Substitutions in a nanobody against holo-[acyl-carrier-protein] synthase

The target is holo-[acyl-carrier-protein] synthase from Microbacterium: MIIGIGVDMVDIERFEGQIARSPRLMERLFTAHERALPLRSLAARYAAKESLIKALGGSDGVRWQEIEVPRLGERNAPQFVITGDTAATLEARGIAHSHLSLSHDGGLALAYTILESA

The starting nanobody, numbered sequentially along its chain: QVQLQESGGGLVQAGGSLRLSCAASGNISRFFLMGWYRQAPGKEREFVAGIVDDLTYYADSVKGRFTISRDNAKNTVYLQMNSLKPEDTAVYYCAARRANVIRNYWGQGTQVTVSS

The predicted pose of the binder on its target:
């Protein structure tokens, strides 16, 4: 059963400007693993985390540093890795599975998140 | 469908080292998030360390002291615990899940006791 759906779009040039003006934002939004990625890829990760929060219906019990979007599996696909208190929050809401898709086109990064129950 | 067996726990003096092992069997791969949780008496179970593919994760309380690693050929995850403190005393549980799955499979636990 689908518990929530979230979509988010990020203008890549605007995102890059925000990071340049506020370097501490990089440390707030992204894990150490993620910070090595190109800014275009970070824009997609920002969209992913925003889409997750939208699918949850808010940010209560969500810590950004406990959400990471590595590429995993045989297809090297982006996936959420959620740990700590944030994982406990999702479990308490009956969420069993997360699904993520990323896309880039036209200077935009897009992320689409589906959260499912068991 | 995934079974986890911990080993390597025991009694050690403060400042010492232990290495925990977790052998996994069943439908599992290197793309599972495998790791360790611990539970001290009267406390909630807390995350210690995890590994998926080449990525490692550590709780702040163990960074620099504990190292997680995996032998993919054996489906075995190791936790090297150095500079142990009495506060590390707990039952250590192996855990595994696919990255996009929230609930873990759990091992039975292994006791680690650090004496001062």
């Amino acid at each position: 059963m689908i518990i929530g759906i979230g979509v988010d779009m990020v203008d890549i040039e605007r995102f890059e400007g925000q990071i340049a003006r506020s370097p501490r934002l990089m440390e707030r939004l992204f894990t150490a693993h993620e910070r090595a990625l190109p800014l275009r890829s970070l824009a997609a990760r920002y969209a992913a985390k925003e889409s997750l929060i939208k699918a949850l219906g808010g940010s209560d019990g969500v810590r950004w540093q406990e959400i990471e979007v590595p590429r995993l599996g045989e297809r090297n696909a982006p996936q959420f890795v959620i740990t700590g208190d944030t994982a406990a929050t999702l479990e308490a809401r009956g969420i069993a599975h997360s699904h993520l898709s990323l896309s880039h086109d036209g200077g935009l990064a897009l992320a689409y998140t589906i959260l499912e129950s068991a | 469908q995934v079974q986890l067996q911990e080993s390597g726990g025991g009694l050690v003096q403060a400042g010492g080292s232990l290495r925990l092992s977790c052998a996994a069997s069943g439908n599992i791969s290197r793309f599972f998030l495998m790791g360790w949780y611990r539970q001290a008496p009267g406390k909630e179970r807390e995350f210690v360390a995890g590994i998926v593919d080449d990525l490692t994760y550590y709780a702040d309380s163990v960074k620099g002291r504990f190292t997680i690693s995996r032998d993919n050929a054996k489906n075995t995850v190791y936790l090297q615990m150095n500079s142990l403190k009495p506060e590390d005393t707990a039952v250590y549980y192996c855990a595994a899940r696919r990255a996009n799955v929230i609930r873990n499979y759990w091992g039975q636990g292994t006791q680690v006791t650090v004496s001062s």

All structures and effects on binding described here are computed, and none has been tested experimentally.

The binder with Phe31→Thr, in CDR1, is predicted to be a weaker hit than the starting design. Phe31 lies against Gly73 and Glu74 in a target loop, whereas threonine only grazes the target's Asn76. The small polar side chain probably cannot cover the loop as the phenyl ring does, and Phe31 stays.

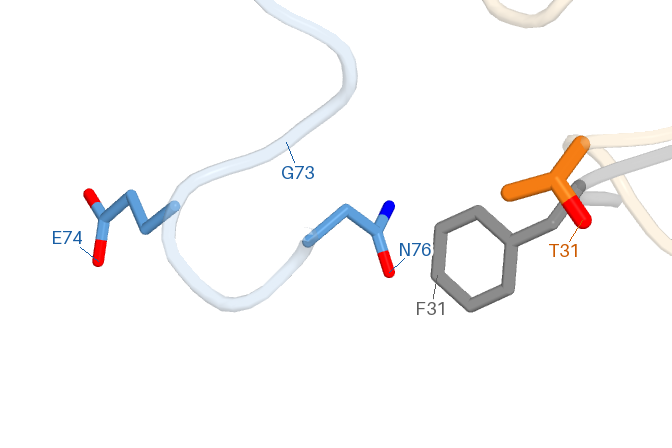
Phe31→Thr beside target Gly73, Glu74 and Asn76, with the old side chain gray, the new one orange and target residues blue. In every panel, a dashed line is a polar contact in that particular model; the discussion ignores those that don't recur across predictions.

With Ala99→Asp/Ile102→Leu in CDR3, the binder is expected to bind less strongly. Asp99 gains a hydrogen bond to target Gln79. Leu102 keeps the backbone bond to target Ala96 but trades Glu91 and Ile95 for His97 and Ser98, and the binder's Phe31 loses its loop contacts. Either substitution could be responsible, and neither is kept.

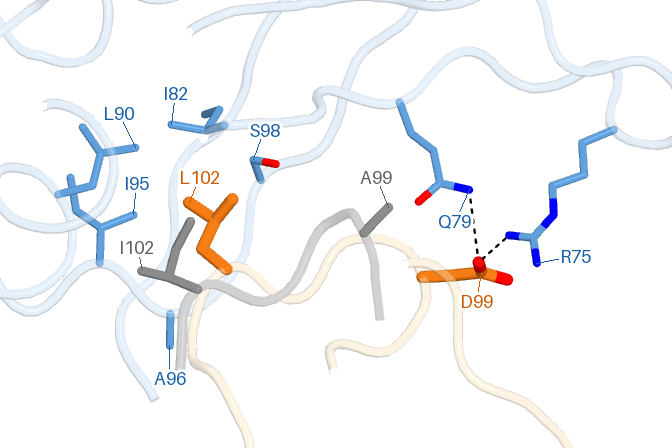
Ala99→Asp/Ile102→Leu with target Gln79, Ile95, Ala96 and Ser98.

Modeling places Leu33→Ile, in CDR1, below the starting design. Isoleucine rests on target Val81, which leucine only brushes, but the binder's Phe31 comes off target Gly73 and Glu74. The β-branched side chain may shift CDR1 enough to cost more than it gains.

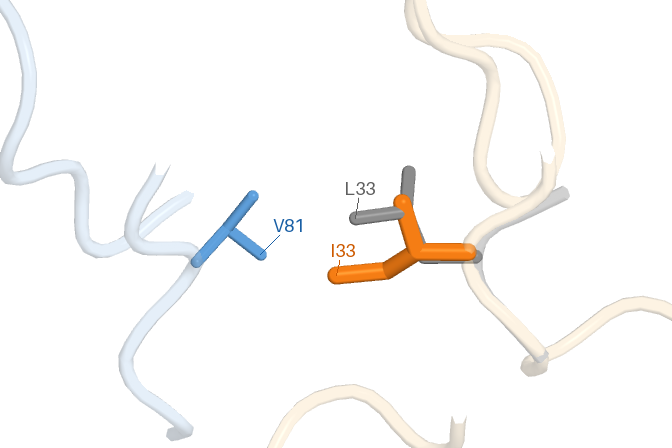
Leu33→Ile beside target Val81.

The binder with Tyr57→Arg, in CDR2, is a much weaker predicted hit. Tyr57 contacts target His33, Glu68 and Val81 and hydrogen-bonds to Glu68; with arginine, no reliable binding pose emerges. A positive charge near the glutamate is apparently no substitute for the ring and its hydroxyl.

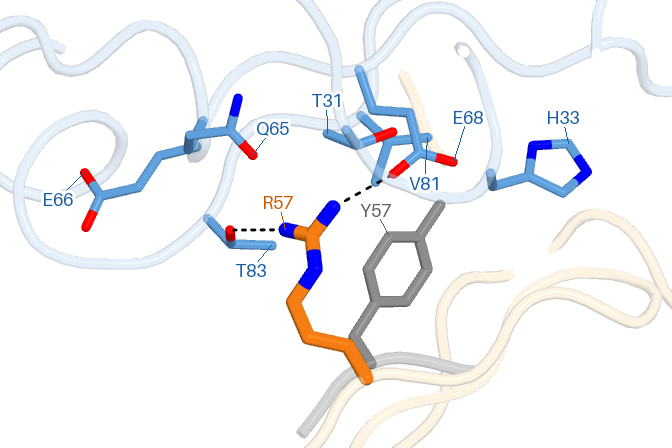
Tyr57→Arg with target His33, Glu68 and Val81.

If the binder carries Arg97→Asp in CDR3, it is expected to bind far less strongly. Arg97 hydrogen-bonds to the backbone of target Ile82, while aspartate finds no lasting partner. It is probably too short, and a carboxylate cannot donate a hydrogen bond as arginine does.

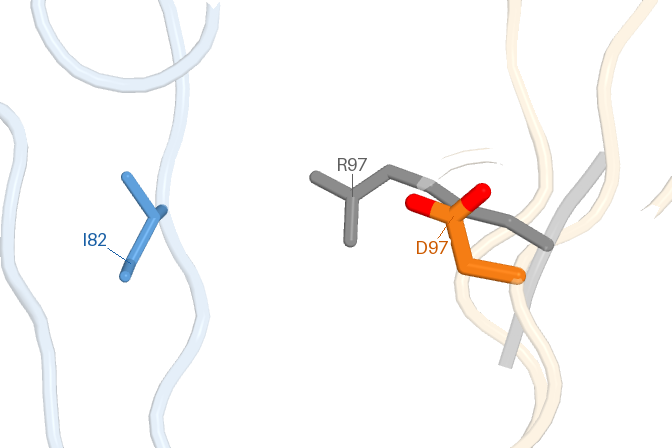
Arg97→Asp beside target Ile82.

The prediction for Phe31→His falls below the starting design. Histidine gives up target Gly73 and Glu74 and settles nowhere else, and new contacts from binder Asp53 and Ile102 do not compensate. Aromaticity alone seems insufficient when the ring is smaller and more polar.

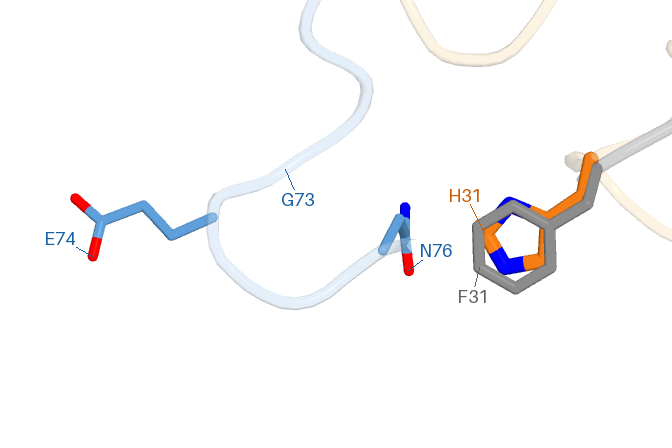
Phe31→His with target Gly73, Glu74 and Asn76.

Ser29→Phe, in CDR1, gives a weaker predicted hit. Neither side chain engages the target consistently, so direct contacts do not explain the result. The effect may be indirect, since the binder's nearby Phe31 loses touch with target Glu74.

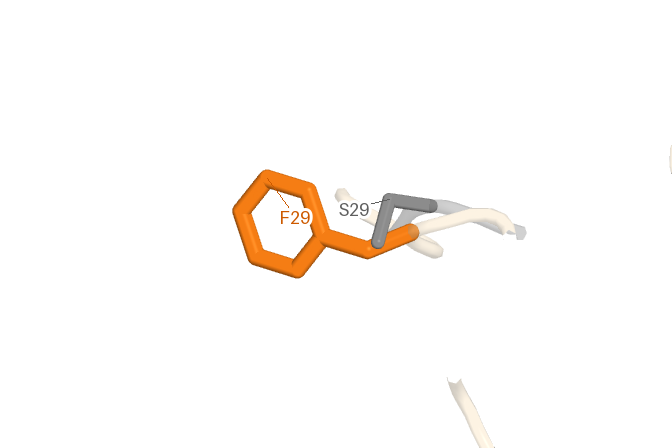
Ser29→Phe, with no target residue close enough to draw.

With Asp53→Ser in CDR2, the binder is expected to bind less strongly. Both side chains merely skim target Leu72. The binder's Phe31 loses its contact with target Gly73, but otherwise the contacts offer little explanation.

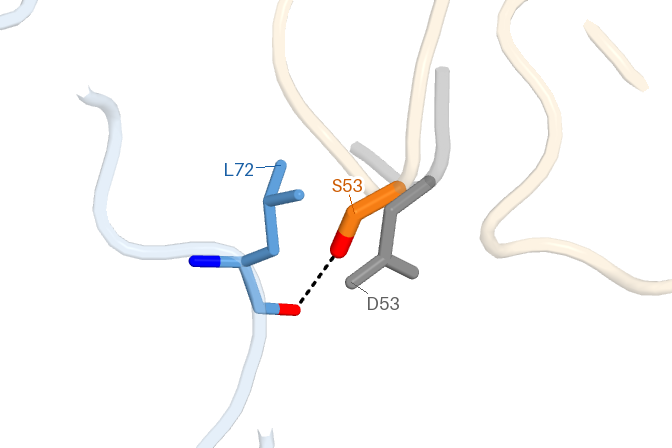
Asp53→Ser beside target Leu72.

Modeling puts Ala99→Gly/Val101→Ser, in CDR3, below the starting design, which remains the best design so far. Ser101 adds a hydrogen bond to the backbone of target Ala96, but Gly99 hardly meets the target, and binder Phe31 again leaves target Gly73 and Glu74. Glycine may also loosen CDR3, though this trial cannot separate the two substitutions.

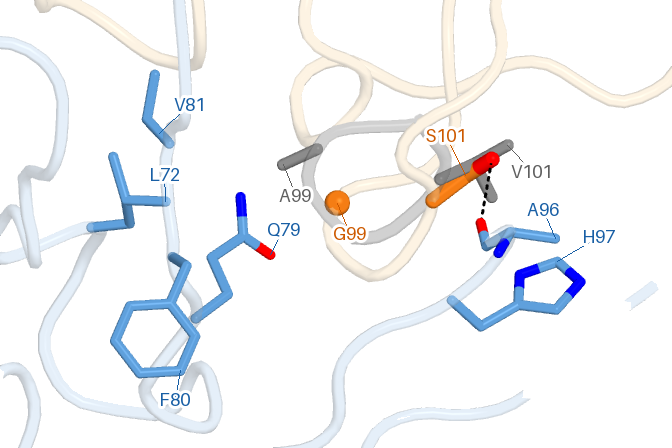
Ala99→Gly/Val101→Ser with target Gln79, Phe80, Ala96 and His97.

The binder with Ile102→Met is predicted to be a stronger hit and becomes the best design so far. Methionine preserves the backbone bond to target Ala96 and the packing against Ile95 and Ala96, while exchanging Glu91 for Ala87 and Leu90 on a target helix. A longer, unbranched side chain plausibly fits this largely nonpolar patch better.

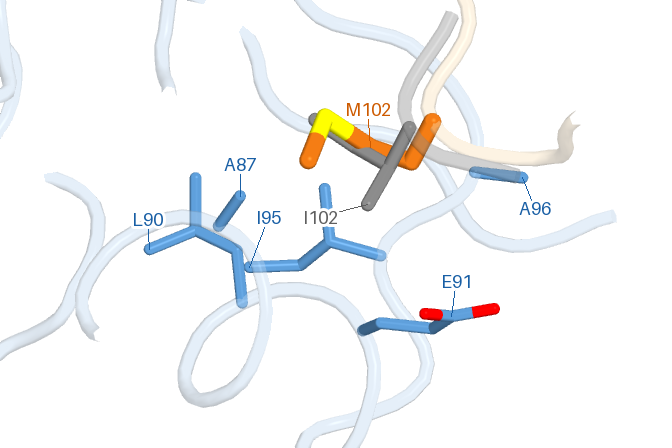
Ile102→Met among target Ala87, Leu90, Glu91, Ile95 and Ala96.

If this new design takes Phe31→Leu, it is expected to bind far less strongly. Leucine loses the contact with target Gly73. The binder's Phe32 now meets target Leu72, Gln79 and Val81, while its Met102 loses target Ala87, suggesting a shifted pose. Hydrophobicity alone does not seem to replace the flat phenyl ring, so Phe31 stays.

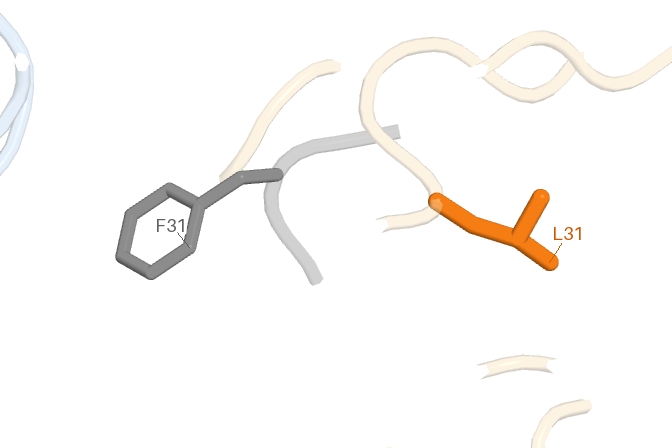
Phe31→Leu, with the old binder laid onto the new pose and no target residue near enough to draw.

Modeling places Leu55→Tyr/Arg103→Phe above the best design so far, and both substitutions are carried forward. In CDR2, Tyr55 retains target His33 and Pro70 and also reaches Leu72. In CDR3, Phe103 lies against target Ala96, where arginine had no stable contact. The added packing apparently outweighs the contacts that binder Thr56 and Tyr57 lose with target His33, although neither ring can be credited alone.

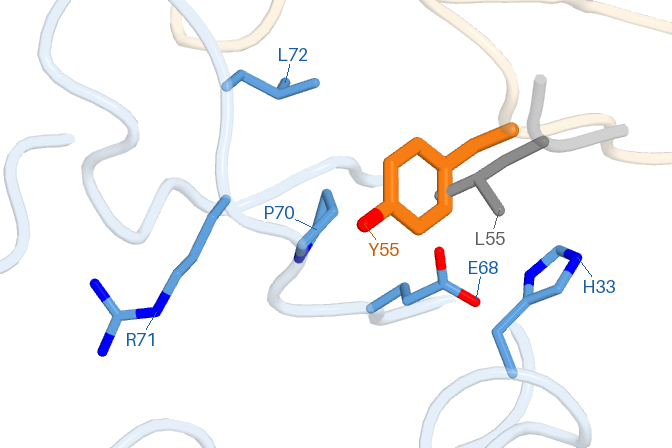
Leu55→Tyr with target His33, Pro70, Arg71 and Leu72.

The binder with Met102→Val is a much weaker predicted hit. Methionine sits against target Leu90, Ile95 and Ala96, whereas the valine variant has no dependable pose. Valine is probably too short to fill this patch while the backbone pairs with Ala96.

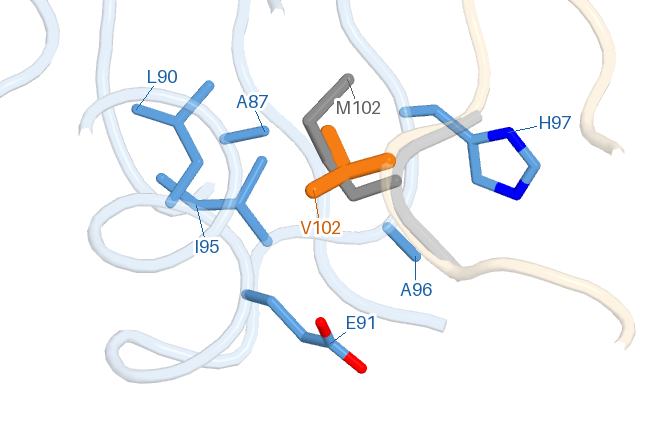
Met102→Val among target Leu90, Ile95 and Ala96.

With Ala99→Ser, the binder is expected to bind far less strongly. Alanine lightly touches target Leu72, Gln79, Phe80 and Val81. Serine hydrogen-bonds to Gln79, while binder Asn100 loses a hydrogen bond to the backbone of target Ser98. A small polar group may not repay the cost of shedding water here, but the contacts do not account for so large a drop.

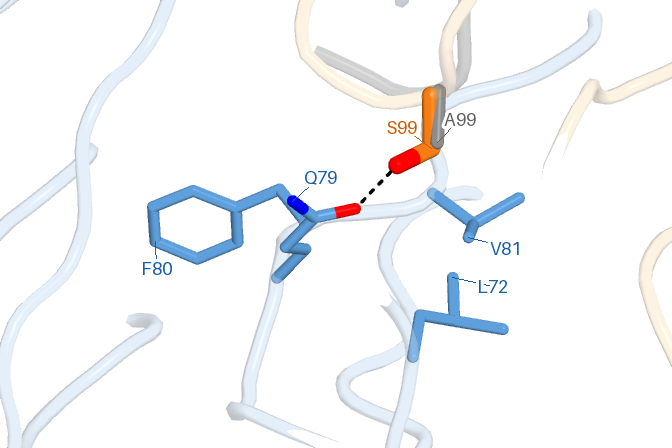
Ala99→Ser with target Leu72, Gln79, Phe80 and Val81.

The prediction for Tyr55→Leu/Val101→Ser falls far below the best design so far. Restoring leucine gives up target Leu72, and Ser101 only grazes target His97, against which valine packs. Binder Phe31, Tyr57 and Asn100 also lose contacts. Thinner packing at either position could contribute, and Tyr55 and Val101 both stay.

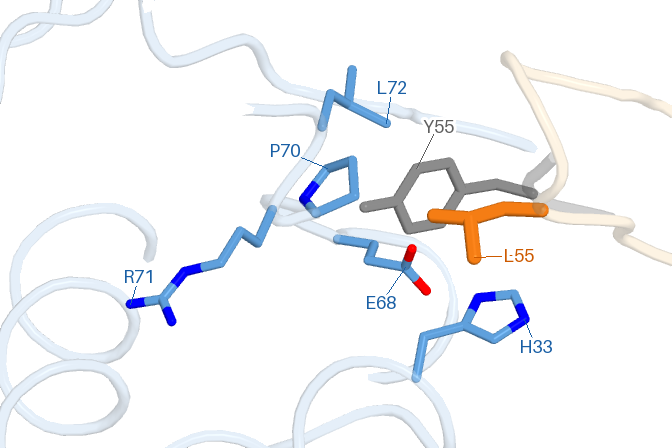
Tyr55→Leu with target His33, Pro70 and Leu72.

The binder with Ala99→Tyr is predicted to be a stronger hit, and the substitution is kept. Where alanine makes only glancing contact, tyrosine lies against target Leu72, Gly73 and Gln79, probably filling unused space. Binder Asp53 and Met102 also pick up target Leu72 and Glu91, respectively. The binder's Asn100 loses the same hydrogen bond as in the Ala99→Ser trial, so that loss need not be decisive.

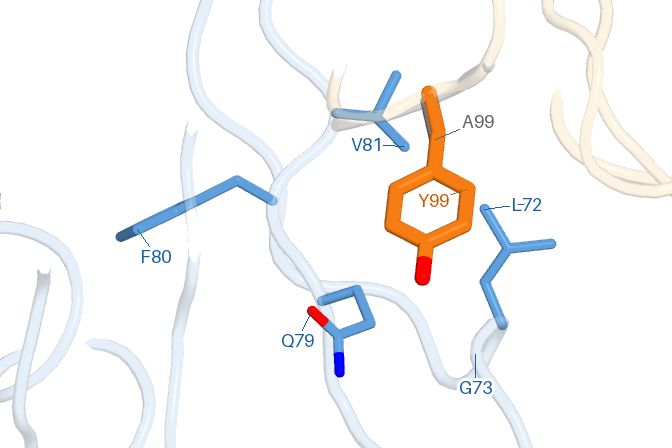
Ala99→Tyr with target Leu72, Gly73 and Gln79.

If the binder takes Asn100→Leu/Met102→Tyr, it is expected to bind far less strongly. Asn100 and Met102 pair backbone to backbone with target Ser98 and Ala96, and the variant cannot be placed with confidence. Either new side chain might disturb this pairing along the target's strand.

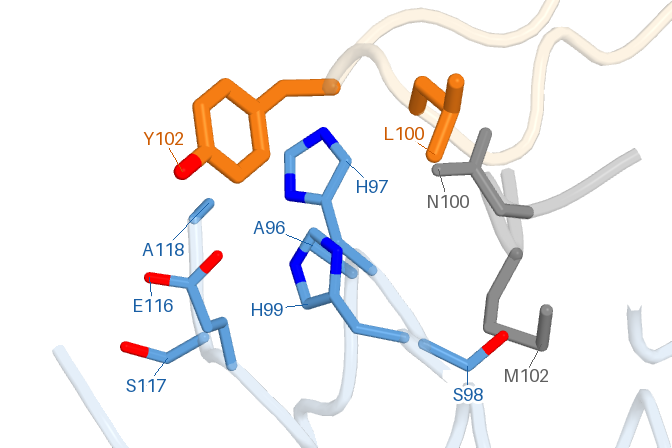
Asn100→Leu/Met102→Tyr laid onto the earlier design's pose, near target Ala96, His97, Ser98 and His99.

Modeling places Val52→Leu/Arg97→Trp far below the best design so far. Val52, in CDR2, sits against target Leu72 and Val81, and Arg97 bonds to the backbone of target Ile82; no convincing pose survives their replacement. Crowding by leucine and loss of the arginine's bond are both plausible causes.

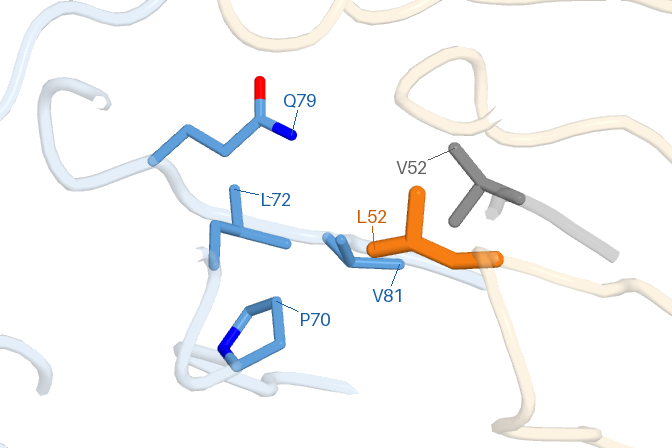
Val52→Leu with target Pro70, Leu72, Gln79 and Val81.

The best design overall carries Leu55→Tyr/Ala99→Tyr/Ile102→Met/Arg103→Phe, has a confidently modeled interface, and is predicted to bind far better than the start: QVQLQESGGGLVQAGGSLRLSCAASGNISRFFLMGWYRQAPGKEREFVAGIVDDYTYYADSVKGRFTISRDNAKNTVYLQMNSLKPEDTAVYYCAARRYNVMFNYWGQGTQVTVSS

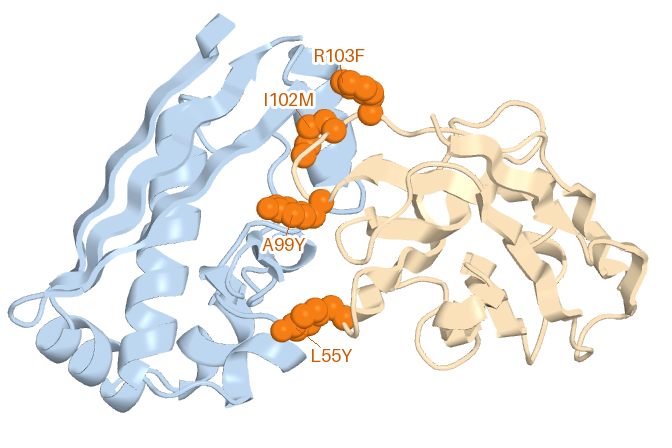
The whole final complex, with the target pale blue, the binder pale orange and the side chains that differ from the start as orange spheres.

Against this target, the predictions favor preserving the polar anchors and extending the packing around them. Binder Tyr57 hydrogen-bonds to target Glu68, binder Arg97 to the backbone of target Ile82, and the backbones of binder Asn100 and Met102 to target Ser98 and Ala96. In the final model, framework Asp60 also forms a salt bridge with target Arg63, and framework Phe47 rests on target Thr83 and Gly84.

Around the target's Pro70 to Glu74 stretch, the favored binder side chains are aromatic: Phe31, Tyr99 and probably Tyr55, alongside the compact Val52. Binder position 102 does best with long, flexible methionine against target Leu90 and Ile95, and its neighbor Phe103 may help by covering target Ala96.

The predictions disfavor replacing the anchors, shortening residue 102, substituting Phe31, and most changes that draw that ring off its loop. They also argue against small polar side chains at binder position 99, and possibly 101, since the variants that gain a hydrogen bond there are all predicted to bind less well.